Shaping a minibinder for a cyanobacterial Tox-PL-2 domain

A tryptophan sits in a loop of our target, next to a proline, offering a broad aromatic ring to whatever comes near. The target is a Tox-PL-2 domain-containing protein from Cyanobacteriota, possibly just one domain of it.

Target sequence: MIETDFEIYLYLKIGGQLSTLSLDQSSLDEIREEIAKIASLYGVFQCVECSQAIKEFLTVKNVHGKQIKLDLERQDLPWSVIYDLRRQQQIATNGYHQGISITIDEQEIVFDNIDCSGVNRQEWLQNLTSPTLELGIGSFKIIEEEF

Starting binder, 75 residues: MKKYYKWLKKEFKKYAKRNGFSPELVDEAMSKAVEKHGFDPDDDDDDDEEMMEALTKIFFEVFPVIRKEIKKAKQ

A model of the two together, with the target as the first chain:
Amino acid sequence: MIETDFEIYLYLKIGGQLSTLSLDQSSLDEIREEIAKIASLYGVFQCVECSQAIKEFLTVKNVHGKQIKLDLERQDLPWSVIYDLRRQQQIATNGYHQGISITIDEQEIVFDNIDCSGVNRQEWLQNLTSPTLELGIGSFKIIEEEF
Amino acid sequence: MKKYYKWLKKEFKKYAKRNGFSPELVDEAMSKAVEKHGFDPDDDDDDDEEMMEALTKIFFEVFPVIRKEIKKAKQ
């Protein structure tokens, strides 16, 4: 019995025709569910470990994406908090956060240890803030690395 | 805690002044937030994590009040 997505992929490839569009849609739904399972294992303040685990899973599945890093540029202040507006809680105390994005139906969806099921990139960025950003004396540096 | 509380109050007053609003509102709003949470801004024994969390709660309760009053003053 074939019980893994990887084994299913091999069968279709060996069969001589890759049903890429149909399998990619089903595989993307399954991949998104697995990312959510992986991300849910990580608590607040574990964004690095979460992103690494998601990235490793996607690499095994040959799915391309981005590692997106947020760095608060006012590092000389002791108040290096990243705050989640929807949850009304701080999610970082060192001014640093990251997540993994993949493109699903031409939408960039970001997954992290907080939004495990994924959110649109624009919503992800709009939901994360800091006291220094709100005061207009700081900014996020956004660093993206394709994989 | 005492140093960073003073710093935050100063930053709020600078923000209010930049937007053409009197800074006296800041003292009242911060005092109310401190009282609500039982926070002691003169306590230097807090560890950095507890201090940062308290300051963050104060920020996100006070700053909307300041912005609302600035918006009212511009009408």

Every structure and outcome here is a computed prediction, and none is confirmed by experiment.

That tryptophan is the target's Trp79. Nearby, strands carry Tyr83 and Gln90, and a helical stretch carries Pro131, Glu134 and Leu135. The binder faces them with its first and third helices. Swaps are always in the binder, and each candidate is made from the running best, initially the starting design.

1. Can the Leu55Ala variant out-bind the running best? No, it is predicted to tie. Leu55, in the third helix, rests against the target's Trp79, and the smaller alanine still reaches it, although the binder's Thr56 loses its hydrogen bond to that tryptophan. Leucine's extra bulk seems dispensable, but with nothing gained we keep the starting design.

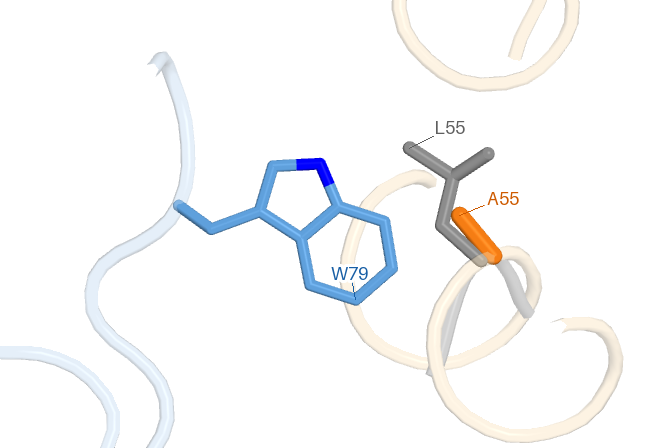
Leu55Ala beside the target's Trp79, with the old side chain gray, the new one orange and target residues blue. Here and below, any dashes link polar atoms that lie close in one sampled model; the discussion ignores those that don't recur across predictions.

2. How does the Phe60Ser variant compare with the running best in predicted affinity? It falls far short. Phe60, also in the third helix, lies against the target's Tyr83, Leu85, Thr129, Pro131 and Glu134. With serine there, no reliable binding arrangement emerges. A small polar side chain presumably cannot replace the nonpolar surface that the ring buries.

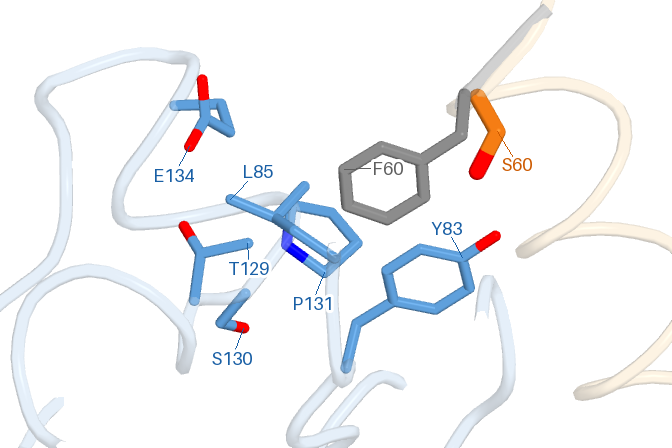
Phe60Ser laid onto the earlier design's pose, near the target's Tyr83, Leu85 and Pro131.

3. Does Tyr4Leu improve recognition of the target? Yes, predicted recognition improves. Tyr4, early in the first helix, leans on the target's Pro78, whereas leucine meets Trp79, and the binder's Trp7 gains contact with the target's Leu135. A compact, branched side chain may let this helix settle better against the loop. This becomes the running best.

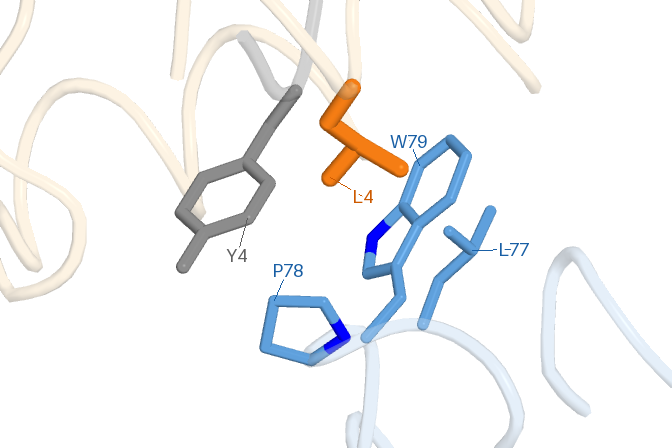
Tyr4Leu beside the target's Leu77, Pro78 and Trp79.

4. Would Leu8Lys + Phe12Leu bind less well than the running best? Yes, far less well, the prediction says. In the first helix, Leu8 touches the target's Trp79 and Phe12 its Leu135; after the swaps, the binder cannot be placed with confidence. A charge in a greasy contact could be responsible, as could the lost ring, and we cannot separate them.

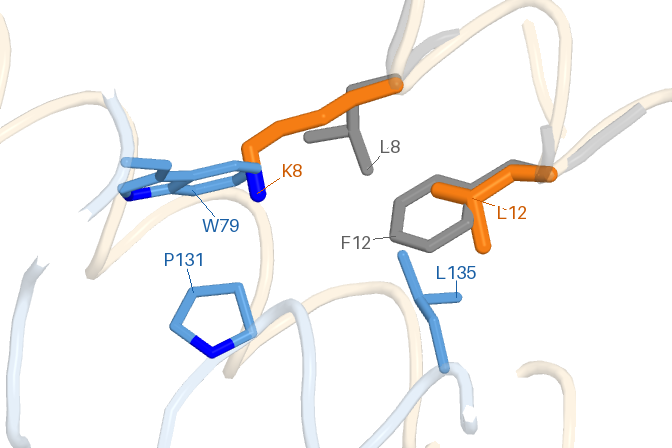
Leu8Lys + Phe12Leu laid onto the earlier design's pose, with the target's Trp79, Pro131 and Leu135.

5. So if we introduce Met52Asp, does predicted binding go down? Yes, it drops. Met52, in the third helix, lies against the target's Trp79 and Val81, while aspartate only grazes Trp79 and Gln90. The first helix trades some contacts around the target's Leu135 and Ile137 without making up the difference. A short, charged side chain probably suits this nonpolar patch poorly.

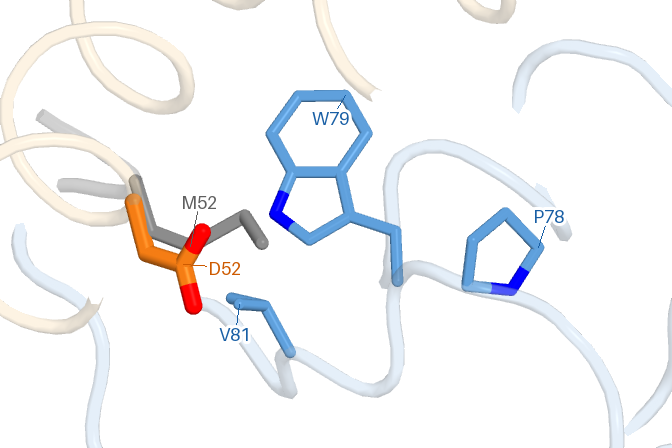
Met52Asp near the target's Pro78, Trp79 and Val81.

6. Would Phe60Tyr + Phe63Trp disrupt binding? Yes, predicted binding is severely disrupted. The original rings cover the target from Tyr83 across to Glu134 and Leu135, and their replacements yield no dependable complex. Both remain aromatic, so aromatic character alone seems insufficient. The added hydroxyl or the larger ring may not fit.

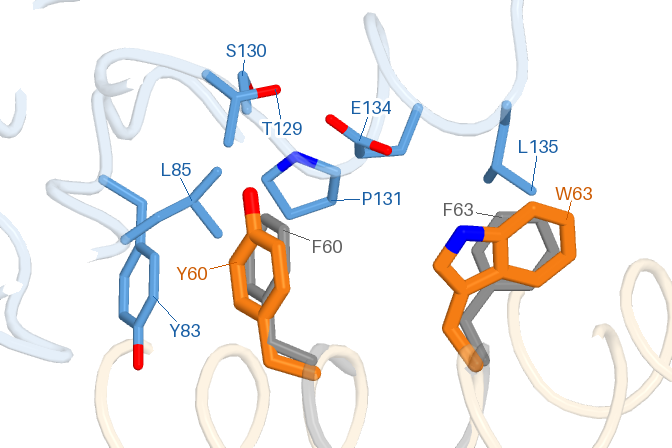
Phe60Tyr + Phe63Trp laid onto the earlier design's pose, near the target's Tyr83, Glu134 and Leu135.

7. Can Trp7Lys + Glu49Ala + Leu55Met out-bind the running best? No, it falls short in the prediction. The binder's Trp7 spans the target's Leu77, Trp79, Leu135 and Ile137; lysine keeps only Trp79 and adds a salt bridge to Asp76. Ala49 and Met55 make no lasting contact, and the binder's Leu4 and Met52 leave Trp79. One ion pair apparently cannot repay so much lost packing, though the three swaps share the result.

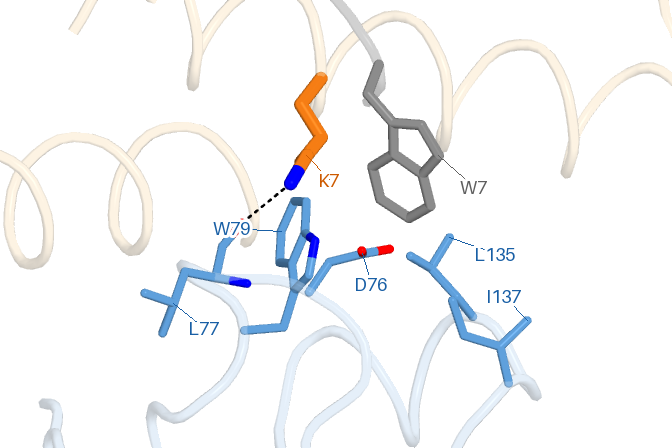
Trp7Lys with the target's Asp76, Leu77, Trp79, Leu135 and Ile137.

8. How does Glu49Asp + Met52His + Phe60Asn + Phe63Glu compare in predicted affinity? It is far weaker than the running best, with no trustworthy placement. Glu49 only brushes the target's Gln90, but the other swaps put polar groups where nonpolar ones cover its Trp79, Tyr83 and Leu135. Losing Phe60 could suffice, given the serine result, so we learn little about the rest.

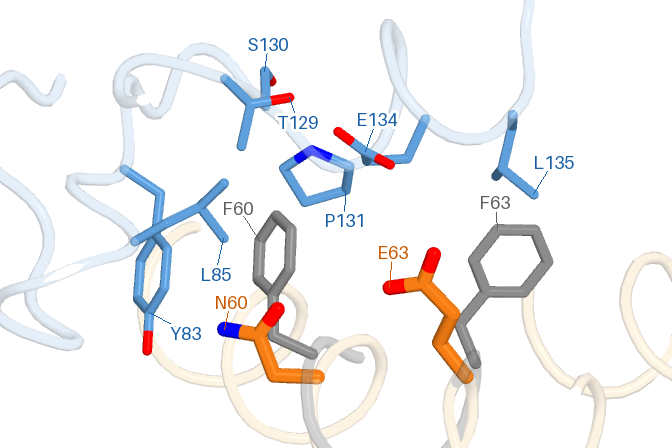
Phe60Asn and Phe63Glu laid onto the earlier design's pose, near the target's Tyr83, Pro131 and Leu135.

9. Does Asp43Asn + Thr56Ser improve recognition? No, predicted recognition worsens. Position 43, in a binder loop, has no regular contact either way. Thr56 hydrogen-bonds to the target's Trp79 and touches Tyr83, whereas serine meets Pro78 instead, and the binder's Met52 loses Trp79. Threonine's methyl group may help seat the third helix in this design, but the loop swap could also matter.

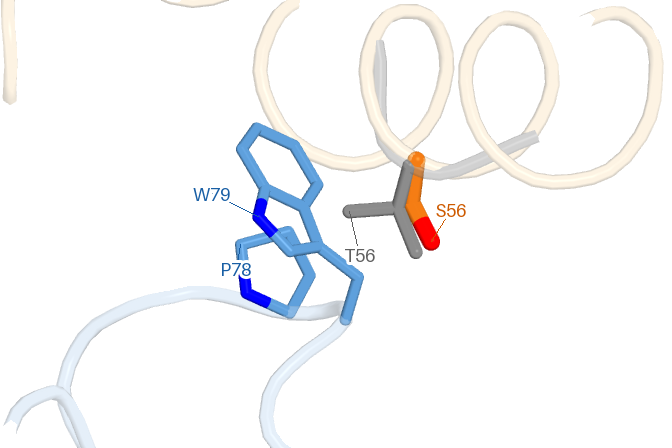
Thr56Ser with the old binder laid onto the new pose, beside the target's Pro78 and Trp79.

10. Would Glu53Arg + Lys57Arg + Phe59Arg + Phe63Tyr bind less well than the running best? Yes, it is expected to bind much less well, and its position is uncertain. Originally, Glu53 meets the target's Gln90, Lys57 skims Tyr83 and Gln88, and Phe63 covers Glu134 and Leu135. Phe59 lies among the target's Trp79, Pro131 and Leu135, so a charge there is a plausible culprit, though unproven.

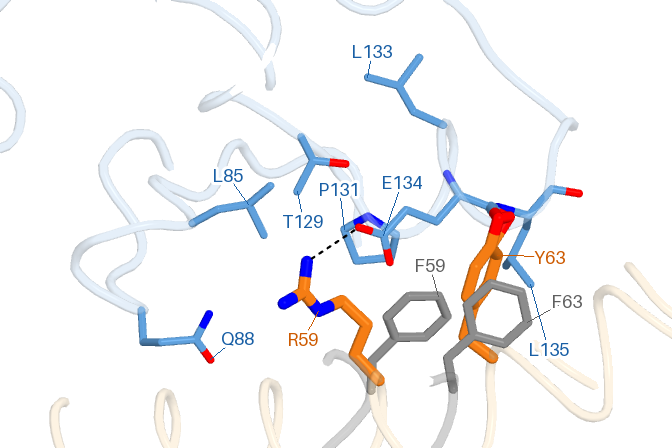
Phe59Arg and Phe63Tyr near the target's Pro131, Glu134 and Leu135.

11. If we introduce Met52Phe + Thr56Asn + Phe59Val, does predicted binding go down? Yes, it drops sharply, leaving no convincing complex. All three original side chains contact the target's Trp79 from the third helix. Phenylalanine is stiffer than methionine, asparagine more polar than threonine, and valine much shorter than the ring it replaces. Any of these could spoil the fit.

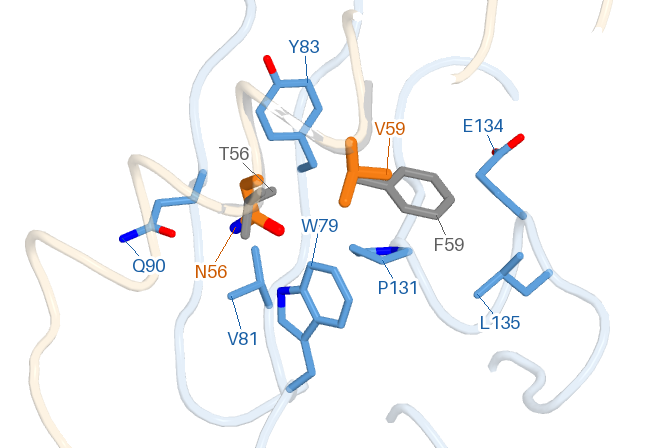
Phe59Val and Thr56Asn laid onto the earlier design's pose, near the target's Trp79, Tyr83 and Pro131.

12. Would Leu4Arg + Phe59Tyr + Phe60Trp + Phe63Tyr disrupt binding? Yes, badly, according to the prediction, which finds no secure arrangement. Leu4 gives up a nonpolar contact with the target's Trp79, and all three phenylalanines around its Glu134 become larger and more polar. That cluster may have little room to spare, although no single swap can be blamed.

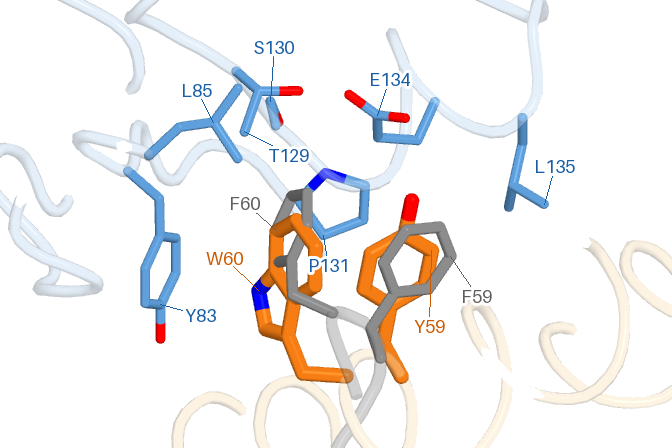
Phe60Trp and Phe59Tyr near the target's Tyr83, Pro131 and Leu135.

13. Can Glu49Leu + Arg67Lys out-bind the running best? Yes, it is predicted to. Glu49 hardly reaches the target's Gln90, but Leu49 hydrogen-bonds to it through the binder's backbone. The binder's Glu53 adds contact with the target's Gln89 and a hydrogen bond to the Gln90 backbone, while Thr56 reaches Val81. Position 67 has no persistent contact either way. Leucine may let the third helix sit closer to the strand, though it is not tested alone. We carry both swaps forward.

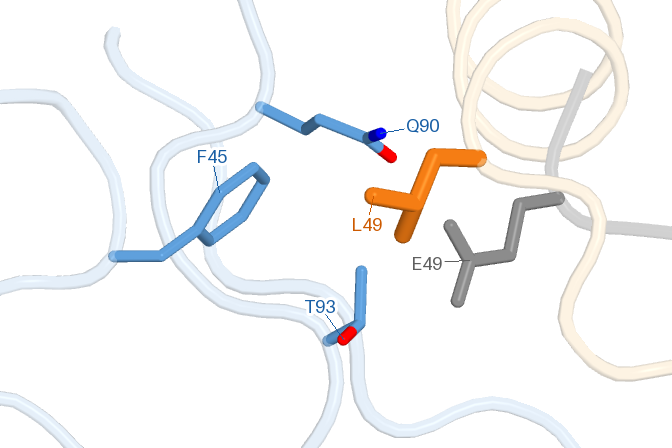
Glu49Leu beside the target's Phe45, Gln90 and Thr93.

14. How does Leu4Lys + Leu8Phe + Glu53Asp compare in predicted affinity? It outperforms the running best. Leu4 touches the target's Pro78 and Trp79; lysine keeps Pro78 and hydrogen-bonds to its backbone. Phe8 stays on Trp79, as leucine did. Asp53 gives up Gln89 but keeps the bond to the Gln90 backbone and adds another to Gln90 from its own backbone. Some packing shifts elsewhere, and the new hydrogen bonds may explain the net gain. We keep all three swaps.

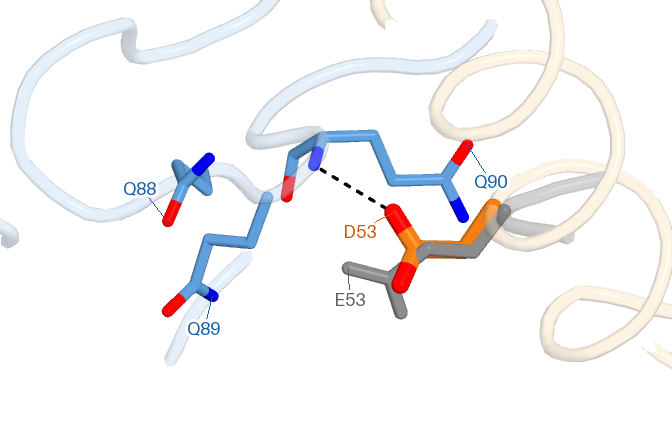
Glu53Asp beside the target's Gln88, Gln89 and Gln90.

15. Does Phe8Ala + Met30Leu + Thr56Ser + Phe63Leu improve recognition? Yes, predicted recognition improves. Ala8 still meets the target's Trp79, and position 30, in the second helix, stays off the interface. Ser56 retains Tyr83 but loses Trp79 and Pro131, while Leu63 retains Glu134 but loses Leu135. The binder's Lys4 and Met52 now reach Trp79, and Trp7 reaches Thr132. Smaller side chains may let neighbors close in, but the contacts do not clearly explain the gain. Thr56Ser also appears in a weaker candidate, so context may matter. All four swaps go forward.

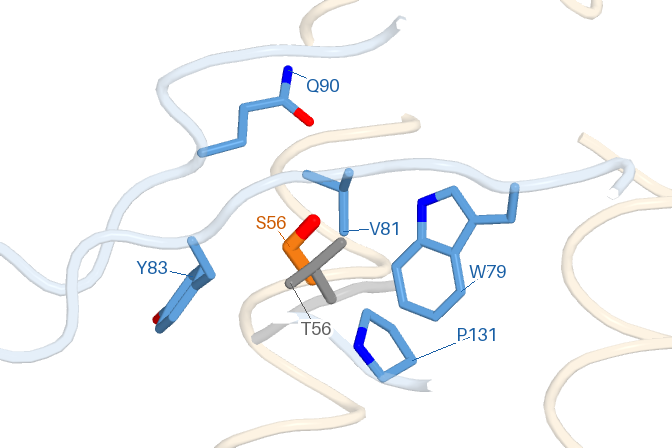
Thr56Ser among the target's Trp79, Val81, Tyr83 and Pro131.

16. Would Glu11Asp + Asp53Glu + Phe60Met bind less well than the running best? Yes, far less well in the prediction, with no credible placement. Glu11 touches the target's Ile137, Asp53 bonds to Gln90, and Phe60 stretches from Tyr83 to Glu134. Earlier designs accommodate Glu53, so suspicion falls more on the shortened residue 11 and especially on methionine, which is nonpolar but lacks a flat ring.

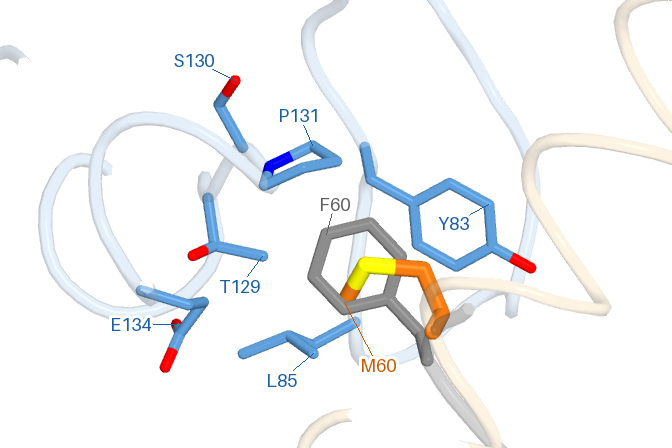
Phe60Met laid onto the earlier design's pose, near the target's Tyr83, Ser130 and Pro131.

17. And if we introduce Lys3Ala + Glu11Asn + Lys67Arg, does predicted binding go down? No, it holds about steady. Position 3 only grazes the target's Pro78 either way, and Asn11 loosens the contact with Ile137. Lys67 by now forms a salt bridge with the target's Glu134, which arginine preserves while adding a hydrogen bond to that residue's backbone. These edge positions seem tolerant, or small effects cancel. The running best stands.

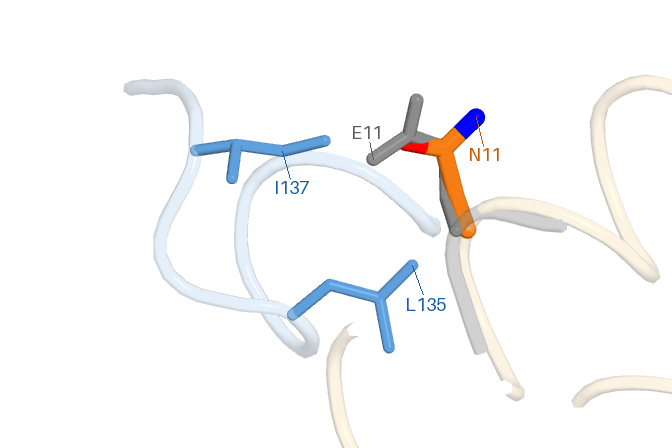
Glu11Asn beside the target's Leu135 and Ile137.

18. Would Glu11Asp + Tyr15Gly + Phe59Trp disrupt binding? Yes, predicted binding suffers greatly. The binder adopts a different pose: positions 11 and 15 leave the target's Ile137 and Leu135 and merely skim the Trp79 loop. Trp59 keeps Trp79 and Pro131, loses Leu135, and hydrogen-bonds to the Pro78 backbone. The larger ring may displace the binder, or glycine may remove a support and weaken the first helix.

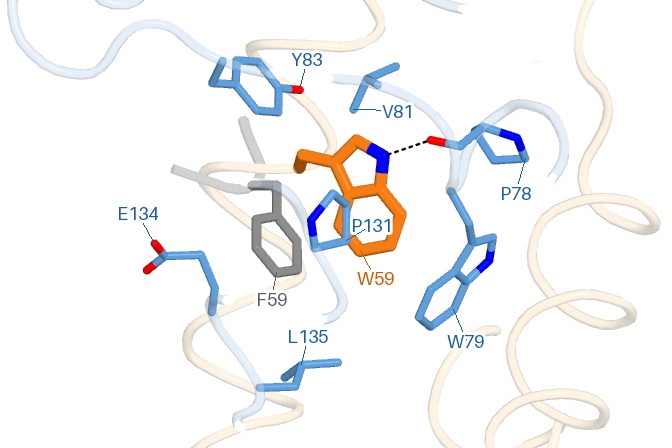
Phe59Trp among the target's Pro78, Trp79, Pro131 and Leu135.

The best design overall is candidate 15, which has a confidently modelled interface and is predicted to bind far better than the start. Its net swaps are Tyr4Lys + Leu8Ala + Met30Leu + Glu49Leu + Glu53Asp + Thr56Ser + Phe63Leu + Arg67Lys.

Final sequence: MKKKYKWAKKEFKKYAKRNGFSPELVDEALSKAVEKHGFDPDDDDDDDLEMMDALSKIFFEVLPVIKKEIKKAKQ

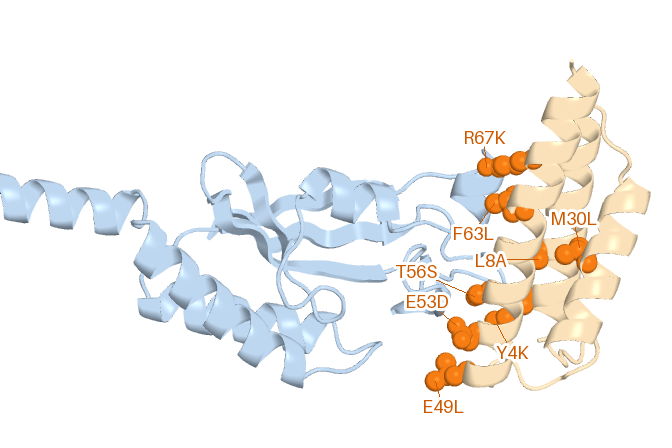
The whole final complex, with the target pale blue, the binder pale orange and side chains that differ from the start as orange spheres.

What, then, does this target want? The predictions favor phenylalanine at binder position 60, between the target's Tyr83 and Pro131, and at 59, against Trp79, Pro131 and Leu135. Every candidate replacing either fares far worse, although only Phe60Ser is tested alone. They also favor nonpolar cover for Trp79 from the binder's Trp7 and Met52, with Tyr15 on the target's Leu135. Binder positions 8, 55, 56 and 63 can take smaller side chains in the right setting.

Around that core, the favored design makes polar contacts: the binder's Lys4 to the target's Pro78 backbone, Asp53 and the Leu49 backbone to Gln90, and a positive charge at 67 to Glu134. The predictions argue against aspartate at 52 and, less firmly, against charges at 7, 8 or 59 and enlarged rings at 59, 60 or 63.